# Side chains at a nanobody interface with a PqqD family protein

The target is a PqqD family protein from the Terrabacteria group.

Target sequence: MKLKSSFVTHNTDAEHVMISVDSQAFSGLVRSNSTAAYIVEMLKAGATESQLVGACLERYEVDELEAQAGVAYVLEMLRAIDALDE

Starting nanobody, numbered sequentially along the chain: EVQLVESGGGVVQPGGSLRLSCAASGFTIGDHIMYWYRQAAGIERELIASIFGDIFELYVDSVKGRFTISRDNSENTMYLQMNSLRAEDTGLYYCAKKAGRGFTLARHASEIDYWGQGTLVTVSS

All structures and outcomes here are model-based predictions, and none has been checked by experiment.

## CDR2 and the target strand

Trial 1. What happens when the binder's CDR2 receives G53L, D54Y and L58V?

Prediction: The variant ranks lower, so the starting design remains the parent, the best design so far. Leu53 leans more fully on target Tyr73, while Tyr54 loses a faint contact with it. Val58 keeps target Phe26 and Val30 but no longer reaches Ile81, so the shorter side chain may be part of the cost.

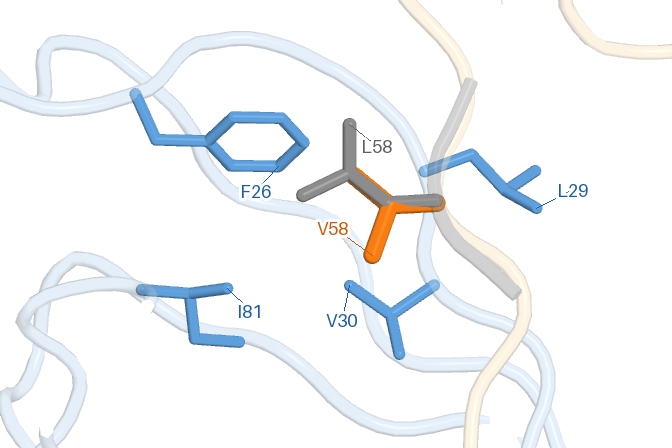
L58V near target Phe26, Val30 and Ile81, with the old side chain gray, the new one orange and target residues blue. In every panel, a dashed line is a polar contact in that particular model; the text counts only contacts that most of the models share.

Trial 2. How do L58M, Y59V and T104W compare with the parent?

Prediction: They rank far lower, and the binder cannot be placed reliably. In the parent, Leu58 sits against target Phe26, Val30 and Ile81, Tyr59 pairs its backbone with target Leu29, and Thr104 in CDR3 grazes target Ala80. Any of the replacements could be responsible.

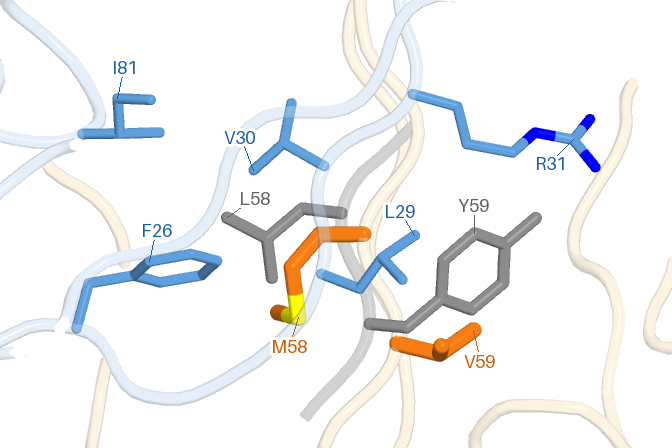
L58M and Y59V with target Phe26, Leu29, Val30, Arg31 and Ile81.

Trial 3. What is the effect of I55A with E57W?

Prediction: Predicted affinity rises, and this becomes the parent. Trp57 gives up the glutamate's salt bridge to target Arg31 but keeps the backbone hydrogen bond and lies against target Arg31, Ser32 and Asn33. Ala55 loses target Val74. The broad indole plausibly outweighs both losses, although neither replacement is tested alone.

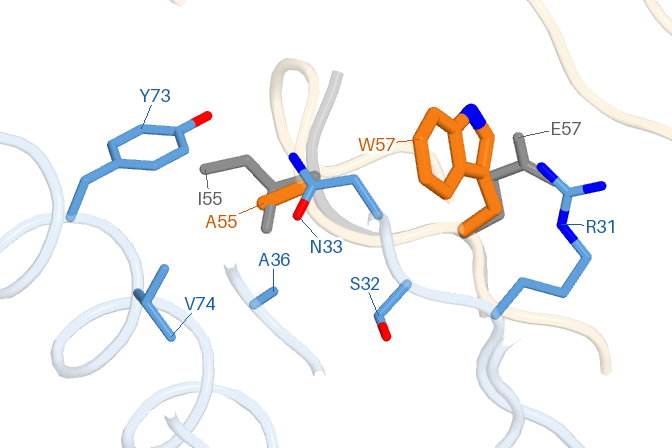
I55A and E57W with target Arg31, Ser32, Asn33, Tyr73 and Val74.

Trial 4. Where do D54M and A55L place the design?

Prediction: It ranks far lower. Both positions keep their backbone hydrogen bonds to target Asn33, and Leu55 meets target Tyr73 as alanine does. The contacts do not explain the drop.

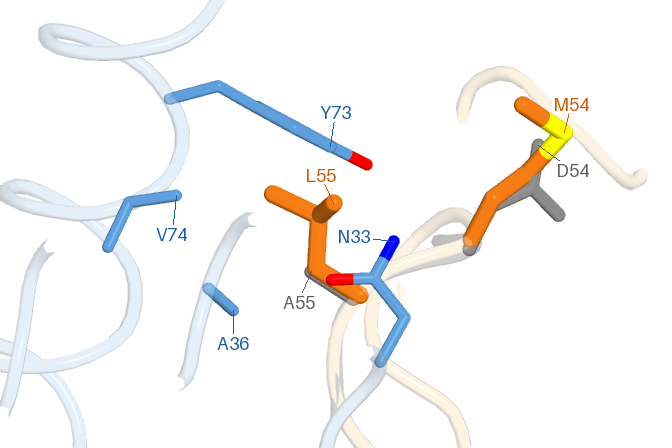
D54M and A55L with target Asn33, Ala36, Tyr73 and Val74.

Trial 5. What follows from F52L and A55I?

Prediction: Predicted binding is stronger, and both replacements are carried forward. Ile55, the starting residue, regains Val74 on the target helix. Leu52 keeps target Met77 but releases Ala80. Elsewhere, binder Phe56 trades target Val74 for Met18, and binder Phe103 picks up target Met77. The hydrophobic side chains may fit together better as a group.

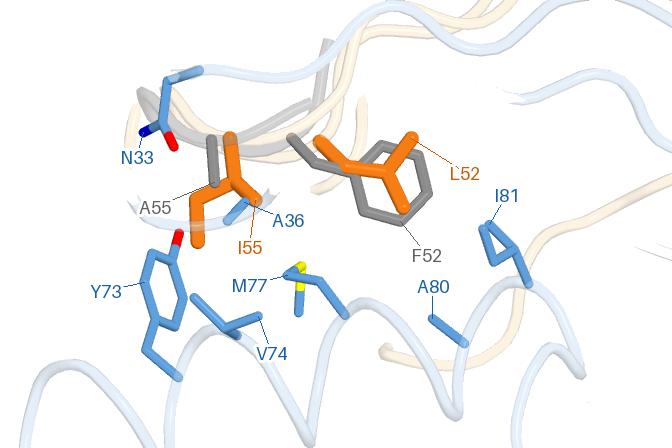
F52L and A55I with target Tyr73, Val74, Met77 and Ala80.

Trial 6. How does the design respond to I33V in CDR1 together with D54G?

Prediction: The variant is inferior by the score. Binder Val33 loses a marginal contact with target Ala80, and Gly54 loses the backbone hydrogen bond to target Asn33. Binder Gly53 gains a backbone bond to target Tyr73, and Ile55 settles against target Asn33, but these gains apparently do not compensate.

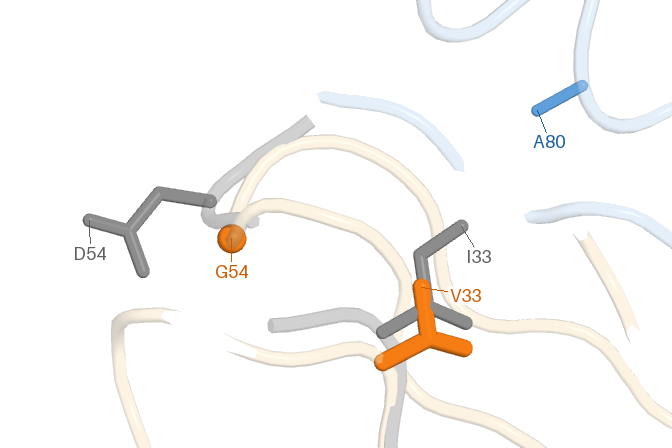
I33V and D54G with target Ala80.

## CDR2, CDR3 and the surface between strand and helix

Trial 7. What do L52Y, Y59I and R107K do together?

Prediction: The design ranks far lower and has no dependable modelled placement. In the parent, Leu52 contacts target Met77, Tyr59 bonds to target Leu29 and rests on Arg31, and Arg107 only skims the target. Both trials that put a beta-branched residue at 59 fare this way, which hints at a preference for tyrosine without isolating it.

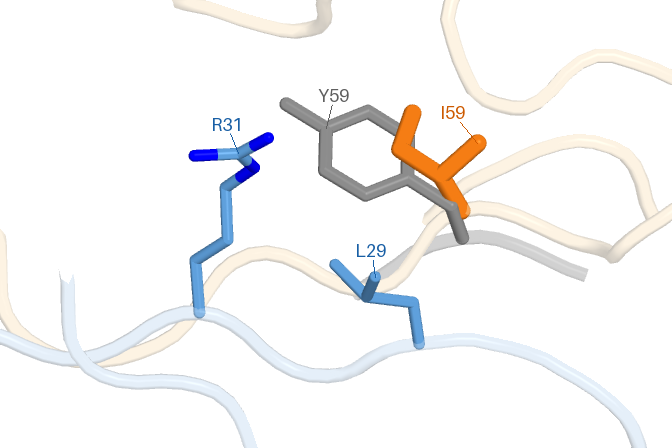
Y59I with target Leu29 and Arg31.

Trial 8. Does predicted affinity rise or fall with L58G and T104I?

Prediction: It falls steeply, and no trustworthy arrangement of the complex emerges. Glycine removes the side chain that covers target Phe26, Val30 and Ile81, whereas the parent's Thr104 only brushes target Ala80. Uncovering that nonpolar patch is a plausible cause, though Ile104 may contribute.

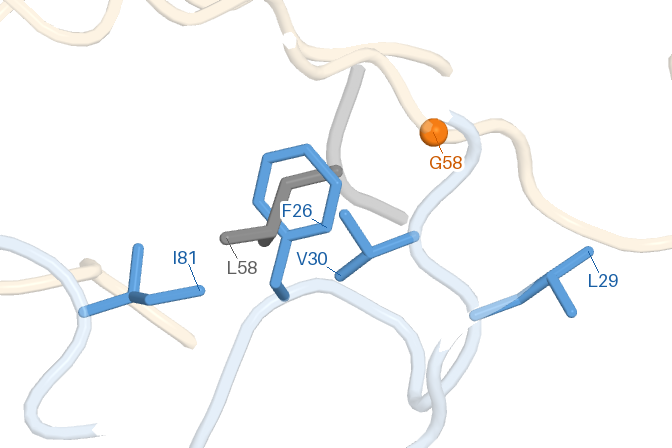
L58G with target Phe26, Leu29, Val30 and Ile81.

Trial 9. How do D54N, W57I and F103M fare?

Prediction: Predicted binding is much weaker. Asn54 and Ile57 preserve their backbone hydrogen bonds, but Ile57 loses the tryptophan's packing along target Arg31, Ser32 and Asn33. Met103 keeps target Glu76 and loses Met77. This suggests that backbone pairing needs the support of broad aromatic side chains.

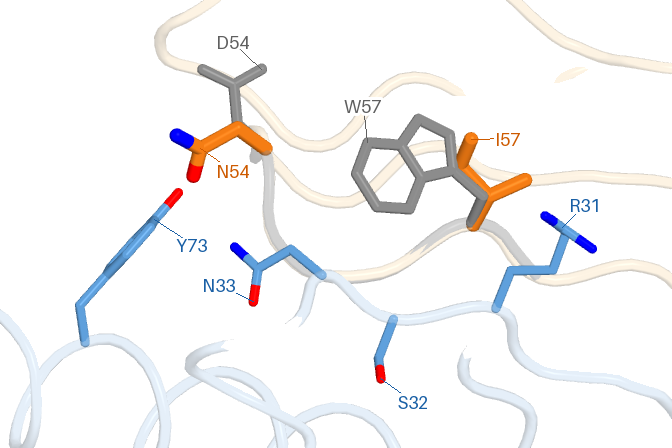
D54N and W57I with target Arg31, Ser32, Asn33 and Tyr73.

Trial 10. What is the result of F56W with L58W?

Prediction: The pair ranks far below the parent. Trp56 loses target Leu78, and Trp58 exchanges target Val30 and Ile81 for Gly28. Binder Phe103 gains target Tyr73, but Ile55 and Trp57 shed contacts, and binder Asp61 loses its hydrogen bond to target Ser27. Two indoles may be too bulky to seat here together.

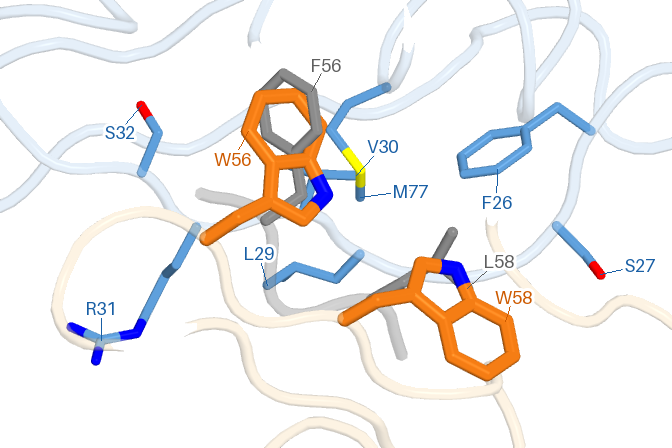
F56W and L58W with target Phe26, Ser27, Val30, Ser32 and Met77.

Trial 11. What should be expected from D54R and F56Y?

Prediction: Predicted affinity falls sharply. The backbone hydrogen bond from binder position 54 moves from target Asn33 to Tyr73, and Trp57 also loses target Asn33. Tyr56 retains the phenylalanine's partners except target Met18. The charge reversal or a hydroxyl in nonpolar surroundings could be costly, and this trial cannot separate them.

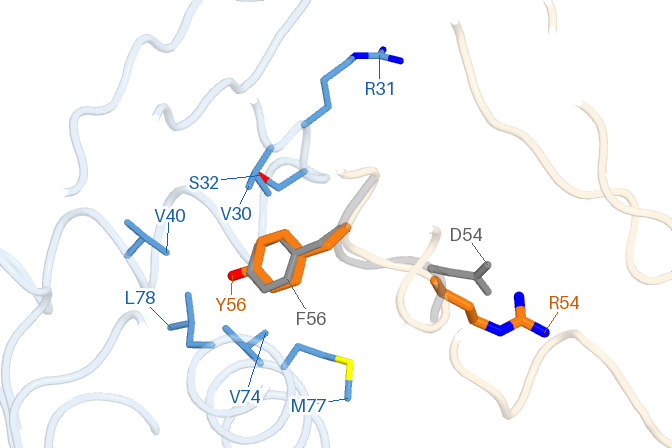
D54R and F56Y with target Val30, Ser32, Met77 and Leu78.

## Along the target helix

Trial 12. What should be expected from F56Y, F103Y and R107L?

Prediction: The variant is superior by the score and becomes the parent. Leu107 lies on target Ala80 and Ile81, a nonpolar spot that arginine hardly engages. Tyr103 keeps target Glu76 and swaps Met77 for Tyr73, while Tyr56 retains only target Ser32 and Met77. Binder Asp61 adds backbone pairing with target Ser27, Leu52 moves from target Met77 to Tyr73, and Ile55 and Trp57 lose some packing. Since F56Y also appears in trial 11, its effect may depend on context, or the CDR3 replacements may supply the gain.

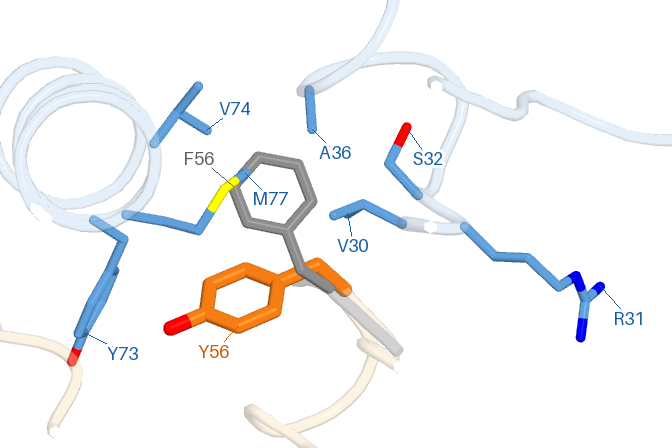
F56Y with target Val30, Ser32, Ala36, Tyr73 and Met77.

Trial 13. How do Y56R and L105Y change the ranking?

Prediction: The design ranks much lower. Tyr105 adds target Tyr73 and Glu76 to the leucine's Met77 and Ala80, but Arg56 makes only glancing contacts. The binder shifts, gaining hydrogen bonds to target Tyr73 while Ile55 and Trp57 lose their backbone pairing with target Asn33 and Arg31. A charge at the largely nonpolar site of residue 56 may help force this shift.

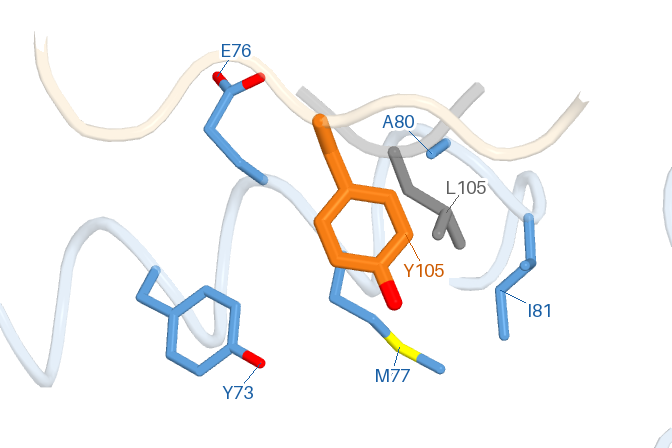
L105Y with target Tyr73, Glu76, Met77, Ala80 and Ile81.

Trial 14. What comes of I55L, T104I and L107R?

Prediction: Predicted binding is far weaker. Leu55 gains target Ala36, Tyr73 and Val74, and Ile104 presses on target Glu76, but Arg107 gives up the leucine's hold on target Ala80 and Ile81. The result fits a useful role for Leu107 and shows that added contacts need not improve a design.

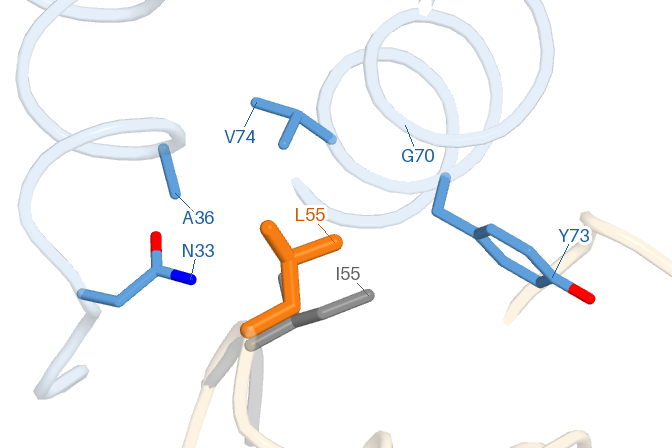
I55L with target Asn33, Ala36, Tyr73 and Val74.

Trial 15. Where does a variant with L52A and Y56I rank?

Prediction: It ranks far lower than the parent. Ala52 still meets target Tyr73 and, like binder Ile33, gains target Met77. Ile56 keeps target Met77 but loses Ser32. Shrinking both side chains may leave the space between strand and helix poorly filled.

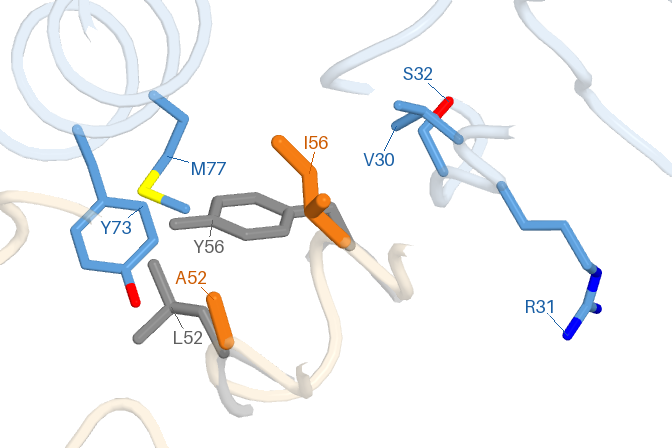
L52A and Y56I with target Val30, Ser32, Tyr73 and Met77.

Trial 16. How does I55L combine with Y56L?

Prediction: Modelled affinity falls by a wide margin. Leu55 keeps its backbone bond to target Asn33 and adds Gly70 and Tyr73. Leu56 keeps target Ser32 and Met77 and adds Val74, while binder Tyr59 gains target Arg31. These contacts offer no clear reason, although every trial with leucine at 55 or a nonaromatic residue at 56 ranks far lower.

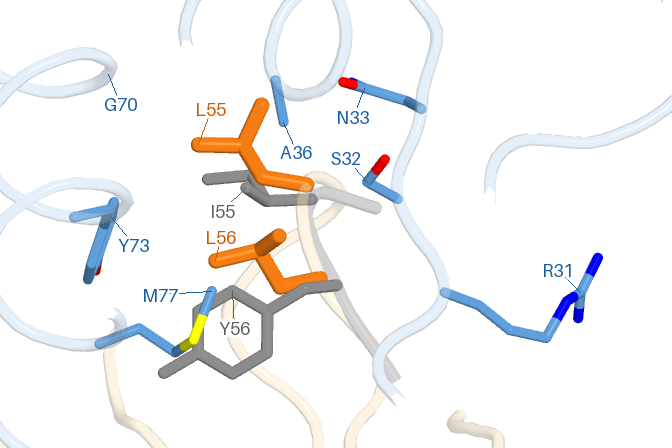
I55L and Y56L with target Ser32, Asn33, Gly70, Tyr73 and Met77.

## The whole interface

The best design comes from trial 12. It carries F52L, F56Y, E57W, F103Y and R107L, ranks far higher than the start, and has a confidently predicted interface.

Final sequence: EVQLVESGGGVVQPGGSLRLSCAASGFTIGDHIMYWYRQAAGIERELIASILGDIYWLYVDSVKGRFTISRDNSENTMYLQMNSLRAEDTGLYYCAKKAGRGYTLALHASEIDYWGQGTLVTVSS

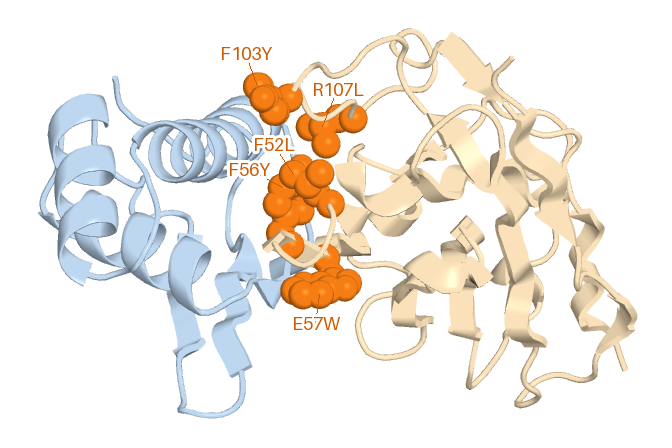
The final complex, with the target pale blue, the binder pale orange and side chains that differ from the start as orange spheres.

The predictions favor a binder whose residues 55, 57 and 59 pair their backbones with target Asn33, Arg31 and Leu29, with framework Asp61 extending the pairing to target Ser27. Along this stretch they favor isoleucine at 55, phenylalanine or tyrosine at 56, tryptophan at 57, leucine at 58 over target Phe26 and Val30, and tyrosine at 59. Against the target helix, the preferred binder residues are aliphatic or aromatic: Leu52 and Tyr103 by target Tyr73, and Leu105 and Leu107 by target Ala80.

The predictions disfavor variants that replace binder Asp54, Leu58 or Tyr59, put leucine at 55, or put a charged, aliphatic or very bulky side chain at 56. Because every trial combines replacements, each of these single-position preferences is an inference.